Side-chain swaps in a nanobody designed against an ArsR-family regulator

The target was a transcriptional regulator of the ArsR family from Carnobacterium, or possibly one domain of it. The site was a largely helical surface, with contributions from loops and a strand, where nonpolar side chains lay among lysines and aspartates.

Target sequence: MEQDYKVYAKALKVLSDETRLKIIDLLGDGELCACDLLREFSITQPTLSYHMKTLCDSGLVVSRKDGSMVKYTIDHESLNALKTFFKHMSSGMPV

Starting nanobody sequence: QVQLVESGGGLVQPGRSLRLSCAASGYTGDILFMAWYRQAPGKQRELVASINLFSKTDYADSVKGRFTISRDNGKNTVYLQMNSLKPEDTAVYYCNVNTDDYWGQGTQVTVSS

Modelled complex:
């Protein structure tokens, strides 16, 4: 039963996008709103919303409403699971 | 075509248990997020439980400690184990995937003595 590989493959597919990788990098410094993120890209709001939905559905990003504004943070527990997976790959597996 | 098929509902007495299941099919992309909602007559649909890709769960306060969500990623199936059922749990239960606005027929849960 290789449930972990399916999880990691799906998570990596979510991250296999230039825009979503940059969003994760930007959120590394803390919570941002949709407006902050939108300023960093030449994309429409619906396109950003699609990316944020995908990241949130994956569990890599958490959203919260703050009045009329949506704010986003990284879910560090989920990101650390990916880090640990890659760390195992680099630290001991024979080629 | 996308299909969500809920099952496992029924009429039970208070204090009893039910296990709901939902099979998702027809998705062309990956199923990342799975959830159970419920809707009682005259009320808004409310989130009951959710589970993300990393198996992190979240529950409505009214069901914490009584309900357990789980998933089988190999079968795109989500489950809801409902223990210590109360009359206020009476509702139609719906599964949802990827926070999409697509809903199946749901499964009726009725808790009454």
């Amino acid at each position: 039963m290789e449930q972990d590989y399916k999880v990691y493959a799906k998570a990596l597919k979510v991250l296999s996008d230039e825009t979503r990788l940059k969003i994760i990098d930007l959120l590394g410094d803390g919570e941002l709103c949709a407006c902050d993120l939108l300023r960093e890209f030449s994309i429409t709001q619906p396109t950003l919303s699609y990316h944020m939905k995908t990241l949130c559905d994956s569990g890599l990003v958490v959203s919260r409403k703050d009045g009329s504004m949506v704010k986003y943070t990284i879910d560090h527990e989920s990101l650390n699971a990916l880090k640990t997976f890659f760390k195992h790959m680099s630290s001991g597996m024979p080629v | 075509q996308v299909q969500l098929v809920e099952s496992g509902g029924g009429l039970v007495q208070p204090g009893r248990s039910l296990r709901l299941s939902c099979a998702a099919s027809g998705y062309t992309g990956d199923i990342l997020f799975m959830a159970w909602y419920r809707q009682a007559p005259g009320k808004q649909r409310e989130l009951v439980a959710s589970i993300n890709l990393f198996s992190k769960t979240d529950y409505a306060d009214s069901v914490k400690g009584r309900f357990t969500i789980s998933r089988d990623n190999g079968k795109n199936t989500v489950y809801l184990q409902m223990n210590s059922l109360k009359p206020e749990d009476t509702a139609v239960y719906y599964c949802n995937v990827n926070t999409d606005d697509y809903w199946g027929q749901g499964t009726q849960v009725t808790v009454s003595s």

All structures and effects on binding were computed, and none was tested by experiment. Residues were numbered sequentially along each chain, without an antibody numbering scheme. In each round a script made swaps in the working design, the best nanobody so far, and these were carried forward only if the variant scored better.

The first round combined Asp30Phe in CDR1 with Leu53Ile in CDR2. Asp30 had rested on target Lys10 and formed a salt bridge with Lys13, while Leu53 had touched target Val7, Lys10, Ala11 and Ser58. The variant was far inferior by the score. It could not be placed reliably on the target, so the loss of the salt bridge was only a possible cause.

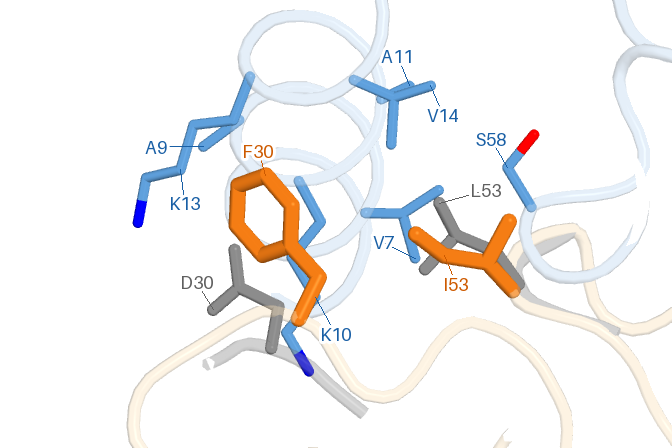
Asp30Phe and Leu53Ile overlaid on the earlier pose, with old side chains gray, new ones orange and target residues, including Val7, Lys10 and Lys13, blue. These views use one predicted model apiece and draw its polar contacts as dashes; only those that persist from model to model count as bonds in the text.

Round two paired Leu53Ile with Phe33Arg, at a CDR1 position whose ring had lain against target Asp57. The pair was computed to be favorable, and both swaps entered the working design. Ile53 kept target Val7, Lys10 and Ala11 but left Ser58, and binder Asn52 lost its packing against target Gly59. Arg33 still leaned on Asp57. A positive charge plausibly suited that acidic neighbor, although no salt bridge appeared and neither swap could be credited alone.

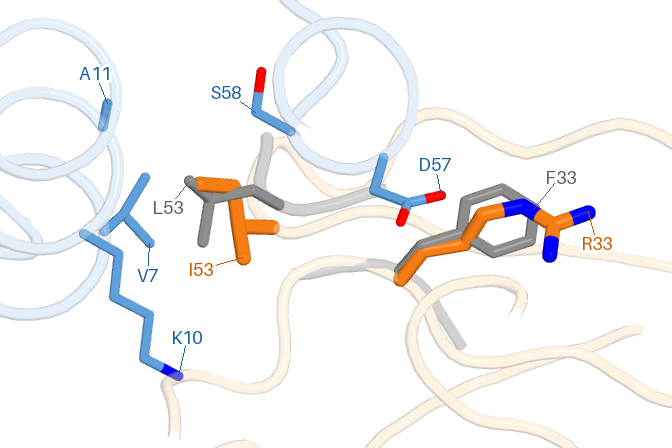
Phe33Arg and Leu53Ile beside target Val7, Lys10, Ala11, Asp57 and Ser58.

Phe54Leu and Lys56Arg, both in CDR2, followed in round three. Phe54 had sat among target Val7, Leu60, Ser78 and Ala81, and Lys56 had formed salt bridges with target Asp75 and Glu77. These swaps were expected to hurt. Leu54 touched target Ala11, Leu60 and Ser78, while Arg56 met target Val62 and bridged only to Asp75. The smaller leucine may have filled the mostly nonpolar patch less well, and the lost charge pair may have added to the cost.

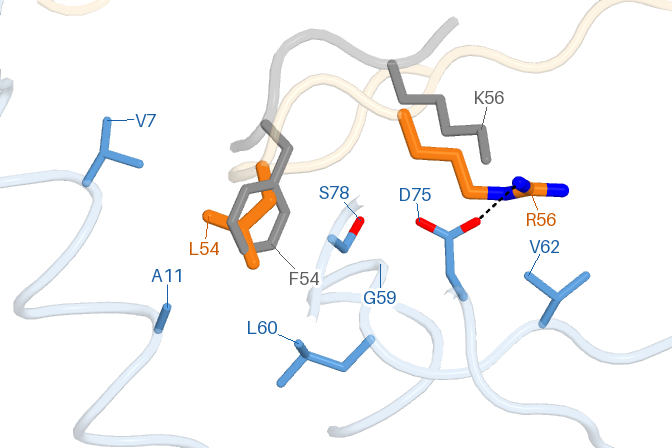
Phe54Leu and Lys56Arg among target residues including Val7, Leu60, Val62 and Asp75.

Round four altered CDR1 with Asp30Leu and Leu32Phe. Asp30 had paired with target Lys13, and Leu32 had nestled against target Val14, Asp57 and Ser58. The computed effect was strongly unfavorable, and no dependable pose emerged. Leucine could not supply the charge at position 30, and a rigid ring may have been too bulky at position 32.

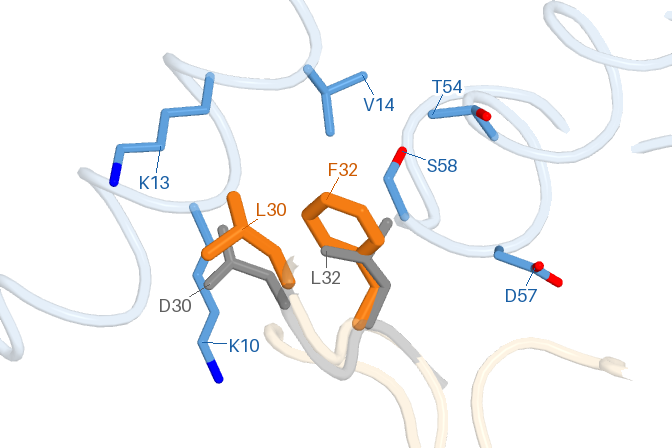
Asp30Leu and Leu32Phe near target Lys10, Lys13, Val14 and Asp57.

In round five, CDR3 received Asn98Tyr and Asp100Gly. Both original residues had engaged target Lys53, Asn98 through a backbone hydrogen bond and Asp100 through a salt bridge. By the score, the result was much inferior to the working design. Its placement was uncertain, but removing the acid while adding a large ring and a flexible glycine could have unsettled the loop.

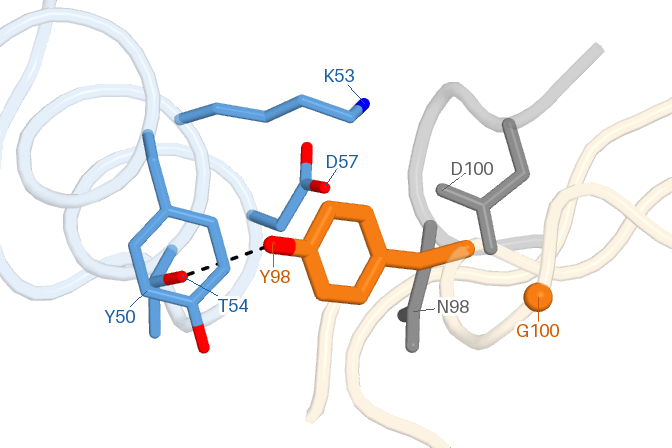
Asn98Tyr and Asp100Gly with target Tyr50, Lys53, Thr54 and Asp57.

Round six brought Leu32Lys and Asn52Tyr. Leu32 had covered target Val14, Asp57 and Ser58, whereas Asn52 in CDR2 had only grazed the target from Asp57 to Gly59. The combination was expected to hurt badly, and the model settled on no trustworthy arrangement. A charge beside nonpolar Val14 or crowding by the tyrosine might have been responsible.

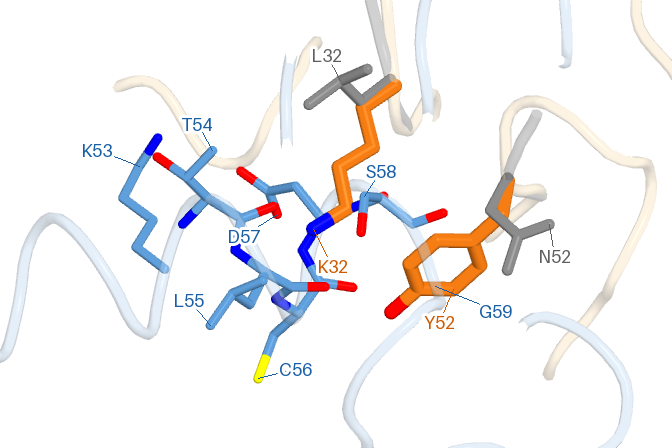
Leu32Lys and Asn52Tyr overlaid on the earlier pose, along target Lys53 to Gly59.

Ile53Leu and Asn98Glu made up round seven. Ile53 had contacted target Val7, Lys10 and Ala11, and Asn98 had made its backbone hydrogen bond to target Lys53. The variant was computed to be highly unfavorable. Leu53 regained target Ser58, but Glu98 lay close to target Asp57. Repulsion between the two acids was a likely contributor, since the leucine merely restored its starting contacts.

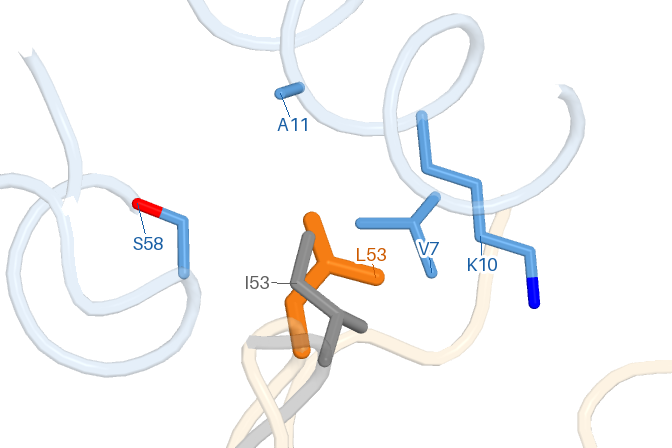
Ile53Leu against target Val7, Lys10, Ala11 and Ser58.

Round eight joined Leu32Val, at the contact with target Val14, Asp57 and Ser58, to Asn98Tyr, at the hydrogen bond to target Lys53. This design was markedly inferior by the score and had no reliable pose. Valine may have been too short to replace leucine, although Tyr98, shared with round five, could equally have been the cause.

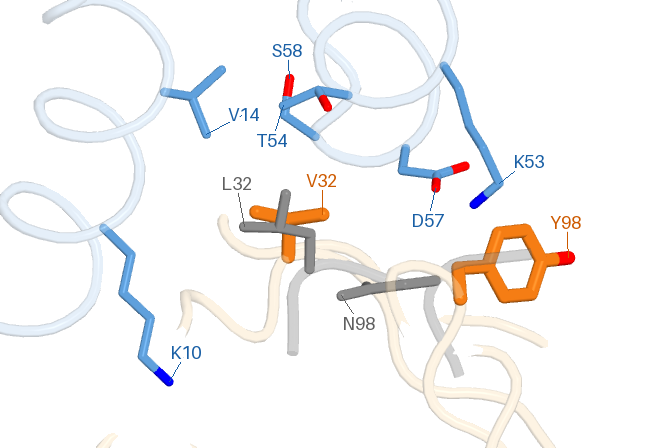
Leu32Val and Asn98Tyr near target Val14, Lys53, Asp57 and Ser58.

Two tyrosines arrived in round nine, through Phe54Tyr and Thr99Tyr. Phe54 had occupied the patch around target Val7 and Leu60, and Thr99 in CDR3 had hydrogen-bonded to target Asp57. Together they were expected to hurt severely. No contacts could be read with confidence. The added hydroxyl at position 54 might have lacked a partner, or the long ring at position 99 might have overshot Asp57.

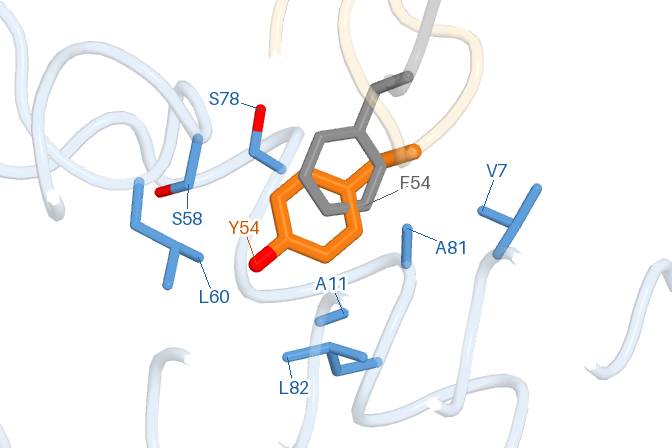
Phe54Tyr amid target residues including Val7, Leu60, Ser78 and Ala81.

Round ten applied Arg33Asn and Ile53Leu, where the arginine had leaned on target Asp57 and the isoleucine on target Val7, Lys10 and Ala11. The outcome was computed to be unfavorable. Asn33 still touched Asp57, Leu53 added target Ser58, and binder Ile31 gained a backbone hydrogen bond to target Lys10. The contacts therefore did not explain the decline, though losing the positive charge near Asp57 may have mattered.

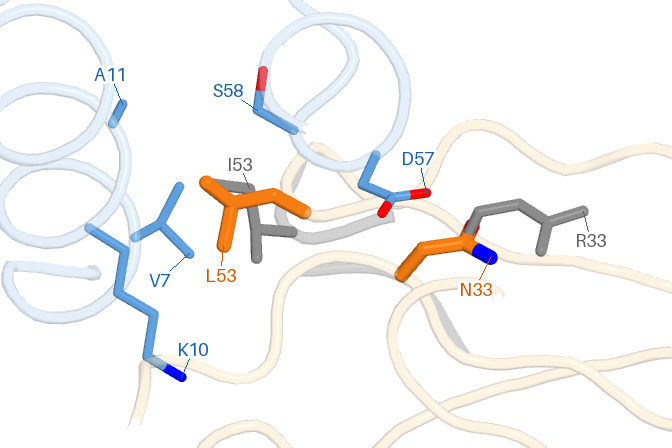
Arg33Asn and Ile53Leu with target Val7, Lys10, Ala11, Asp57 and Ser58.

In round eleven the swaps were Gly29Asp and Arg33Trp, both in CDR1. Gly29 had made no lasting contact with the target, while Arg33 had lain on target Asp57. The score rated this variant inferior. Asp29 found no steady partner, and Trp33 kept the contact with Asp57. This was consistent with a preference for positive charge over aromatic bulk at position 33, without isolating it.

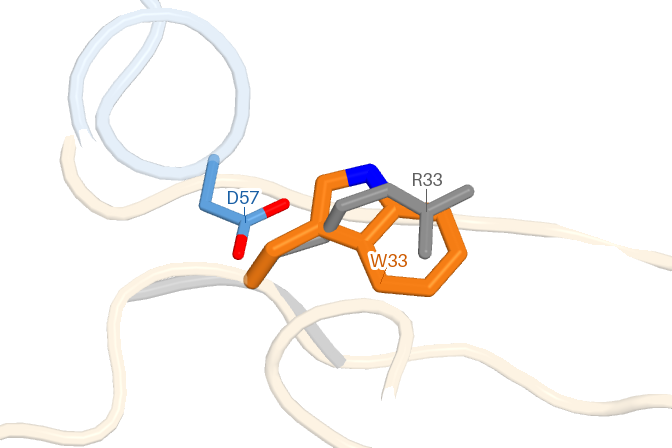
Arg33Trp next to target Asp57.

Round twelve introduced Gly29Leu in CDR1 and Asp101Glu in CDR3, replacing two residues without steady target contacts. The pair was expected to help and joined the working design. Leu29 lay against target Ala9, Lys10 and Lys13, and binder Ile31 and Asn76 gained hydrogen bonds to target Lys10. Glu101 formed a salt bridge with target Lys53, which binder Asn98 and Asp100 released. Glutamate's extra methylene probably supplied the reach, but either swap could have produced the gain.

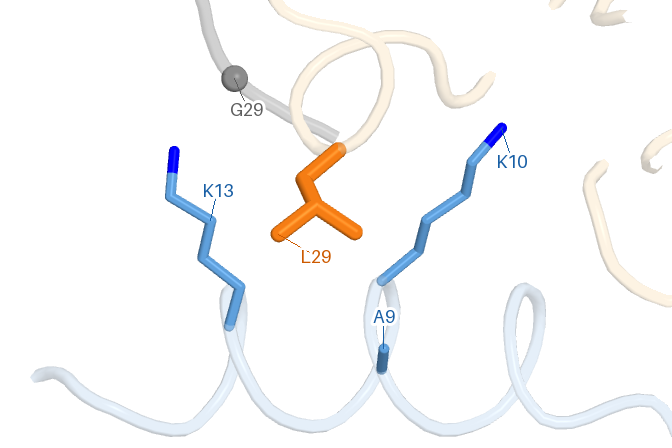
Gly29Leu beside target Ala9, Lys10 and Lys13, with the old binder overlaid on the new pose.

Leu29Asp and Phe54Trp came in round thirteen. Leu29 had touched target Ala9, Lys10 and Lys13, and Phe54 had touched target Val7, Gly59, Leu60, Ser78 and Ala81. The variant was superior by the score and became the working design. Trp54 left Leu60 but extended to target Tyr8, Ala11 and Leu82, and it hydrogen-bonded to the backbone of target Ser58. Asp29 merely brushed Lys10, and binder framework Arg71 no longer sat near that like charge. The broad indole, with its hydrogen-bond donor, seemed the likelier source of the gain, though reduced repulsion may have contributed.

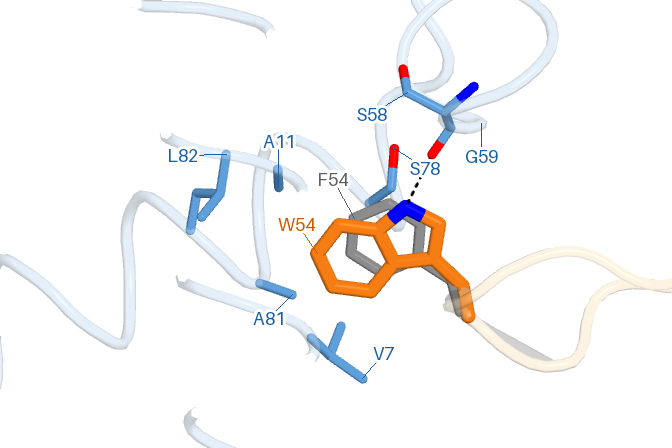
Phe54Trp among target residues including Val7, Ala11, Ser58 and Leu82.

Round fourteen tested Asp30Ile and Glu101Tyr, replacing acids that had formed salt bridges with target Lys13 and Lys53, respectively. The change was computed to be very unfavorable. Ile30 rested on target Lys10 and Lys13, Tyr101 met target Tyr50, and binder Thr28 lost a backbone hydrogen bond to Lys10. Packing apparently substituted poorly for the charge pairs, even though binder Asp100 resumed its bridge to Lys53.

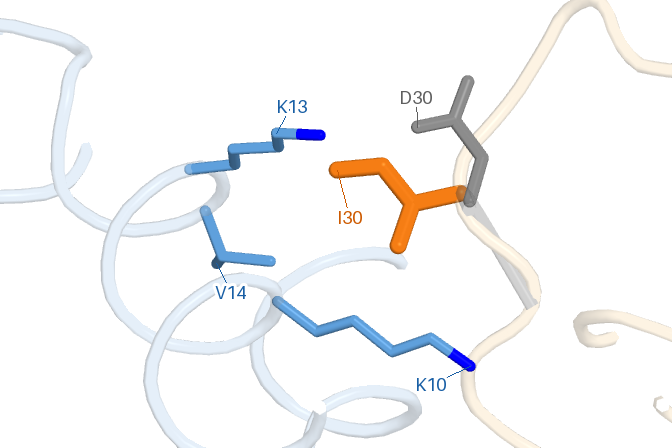
Asp30Ile beside target Lys10, Lys13 and Val14.

Round fifteen combined Leu32Ile with Thr99Trp. Leu32 had remained against target Val14, Asp57 and Ser58, while Thr99 by then had backbone hydrogen bonds to target Lys53 and Asp57 as well as its side-chain bond to Asp57. The swaps were expected to hurt greatly, and the complex could not be modeled with confidence. Tryptophan lacked threonine's small hydroxyl group, and isoleucine's branching may have fitted poorly, but their effects could not be separated.

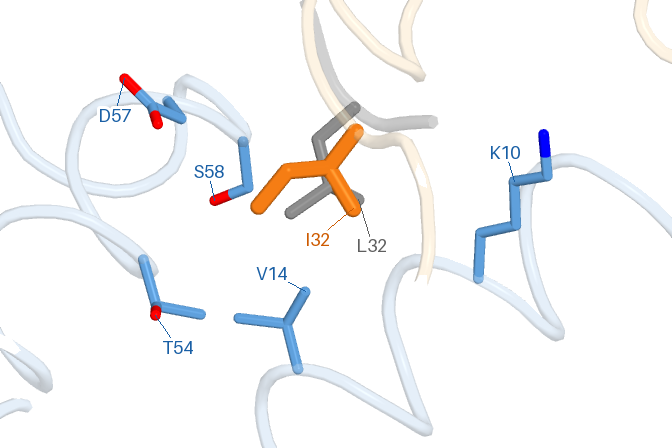
Leu32Ile near target Val14, Thr54, Asp57 and Ser58.

Asp30Pro and Trp54Phe were made in round sixteen. Asp30 had bridged to target Lys13, and Trp54 had spanned the patch between target Val7 and Leu82. The design was inferior by the score. Pro30 touched target Lys6, binder Thr28 and Ile31 lost their backbone hydrogen bonds to target Lys10, and Phe54 reached only target Val7, Leu60 and Ser78. Binder Asp29 formed salt bridges with target Lys10 and Lys13, which perhaps cushioned these losses.

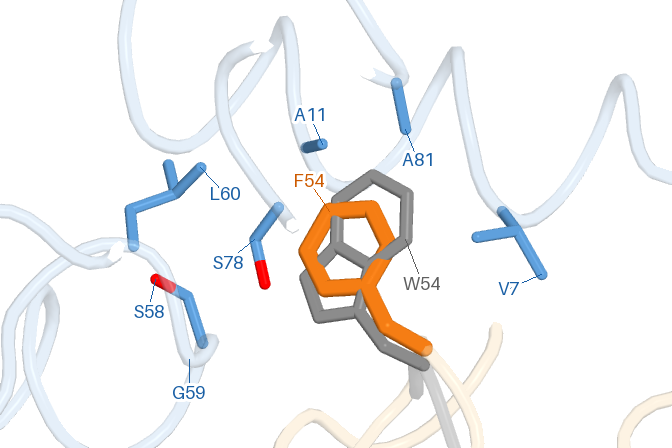
Trp54Phe with target residues including Val7, Ser58, Leu60 and Ser78.

Round seventeen paired Arg33Trp, at the contact with target Asp57, with Trp54Phe, where the indole had bonded to the backbone of target Ser58. The computed result was sharply unfavorable. Trp33 stayed on Asp57, but Phe54 lacked that bond and the contacts with target Tyr8, Ala11, Ala81 and Leu82. Target Lys10 also lost its bonds to binder Thr28 and Ile31 and again lay near binder Arg71. Each swap had appeared in an earlier inferior variant, so their costs may have accumulated.

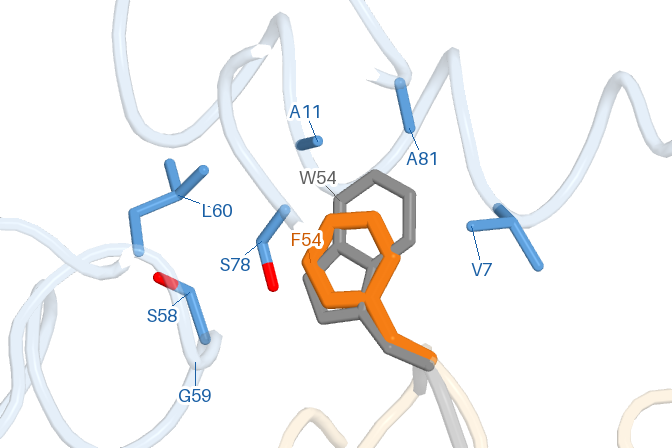
Trp54Phe beside target residues including Val7, Gly59, Leu60 and Ser78.

In round eighteen, Leu32Gly accompanied Trp54Leu. Leu32 had covered target Val14, Asp57 and Ser58, and Trp54 the neighboring patch around target Ala11 and Leu82. The variant was far inferior by the score and yielded no credible pose. Shrinking both side chains presumably removed much of the nonpolar contact surface.

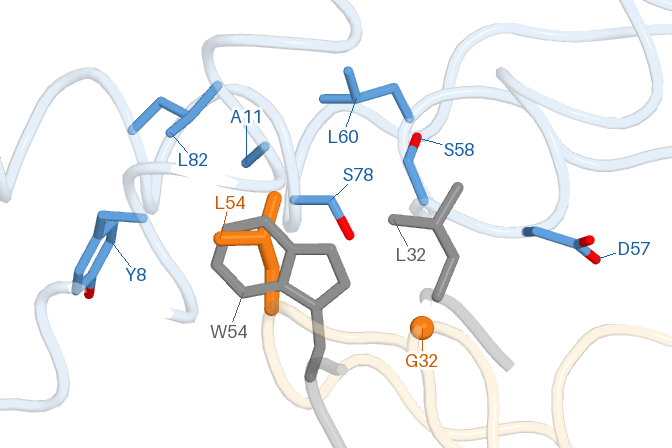
Leu32Gly and Trp54Leu near target Tyr8, Ala11, Asp57, Ser58 and Leu82.

The best design overall was that of round thirteen, which differed from the start by Gly29Asp, Phe33Arg, Leu53Ile, Phe54Trp and Asp101Glu. It was far superior to the starting nanobody by the score, and its interface was predicted with confidence.

Final nanobody sequence: QVQLVESGGGLVQPGRSLRLSCAASGYTDDILRMAWYRQAPGKQRELVASINIWSKTDYADSVKGRFTISRDNGKNTVYLQMNSLKPEDTAVYYCNVNTDEYWGQGTQVTVSS

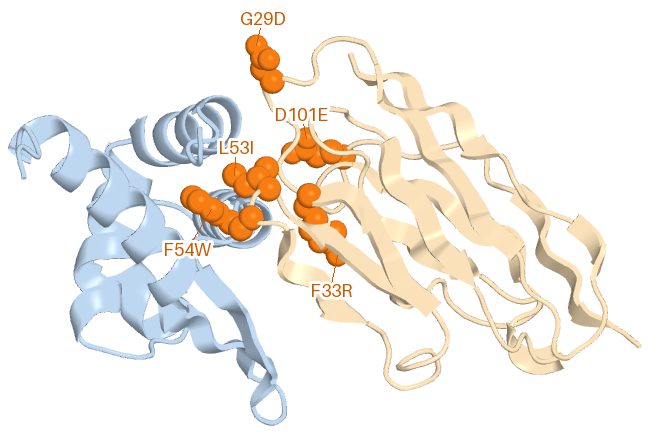
The whole final complex, with the target pale blue, the binder pale orange and side chains that differ from the start as orange spheres.

For this target, the predictions favored a nonpolar center flanked by complementary charges. At the center, they preferred tryptophan at binder position 54, reaching target Val7, Tyr8, Ala11, Ala81 and Leu82 and bonding to the Ser58 backbone. Beside it they favored isoleucine at 53, against target Val7, Lys10 and Ala11, and leucine at 32, against target Val14. Around this center, the preferred binder residues were Asp30 for target Lys13, Lys56 for target Asp75, Glu101 for target Lys53, and both Arg33 and the small, hydrogen-bonding Thr99 for target Asp57. Backbone hydrogen bonds from binder Thr28 and Ile31 to target Lys10 completed the interface, while position 29 accepted both leucine and aspartate in improved designs.

The predictions disfavored variants that removed the acid at binder position 30, replaced Leu32 even conservatively, shrank the side chain at 54, put large rings at 98 or 99, or brought an acid close to target Asp57. Because the swaps always came in pairs, each of these preferences remained an inference, best supported where several different replacements pointed the same way.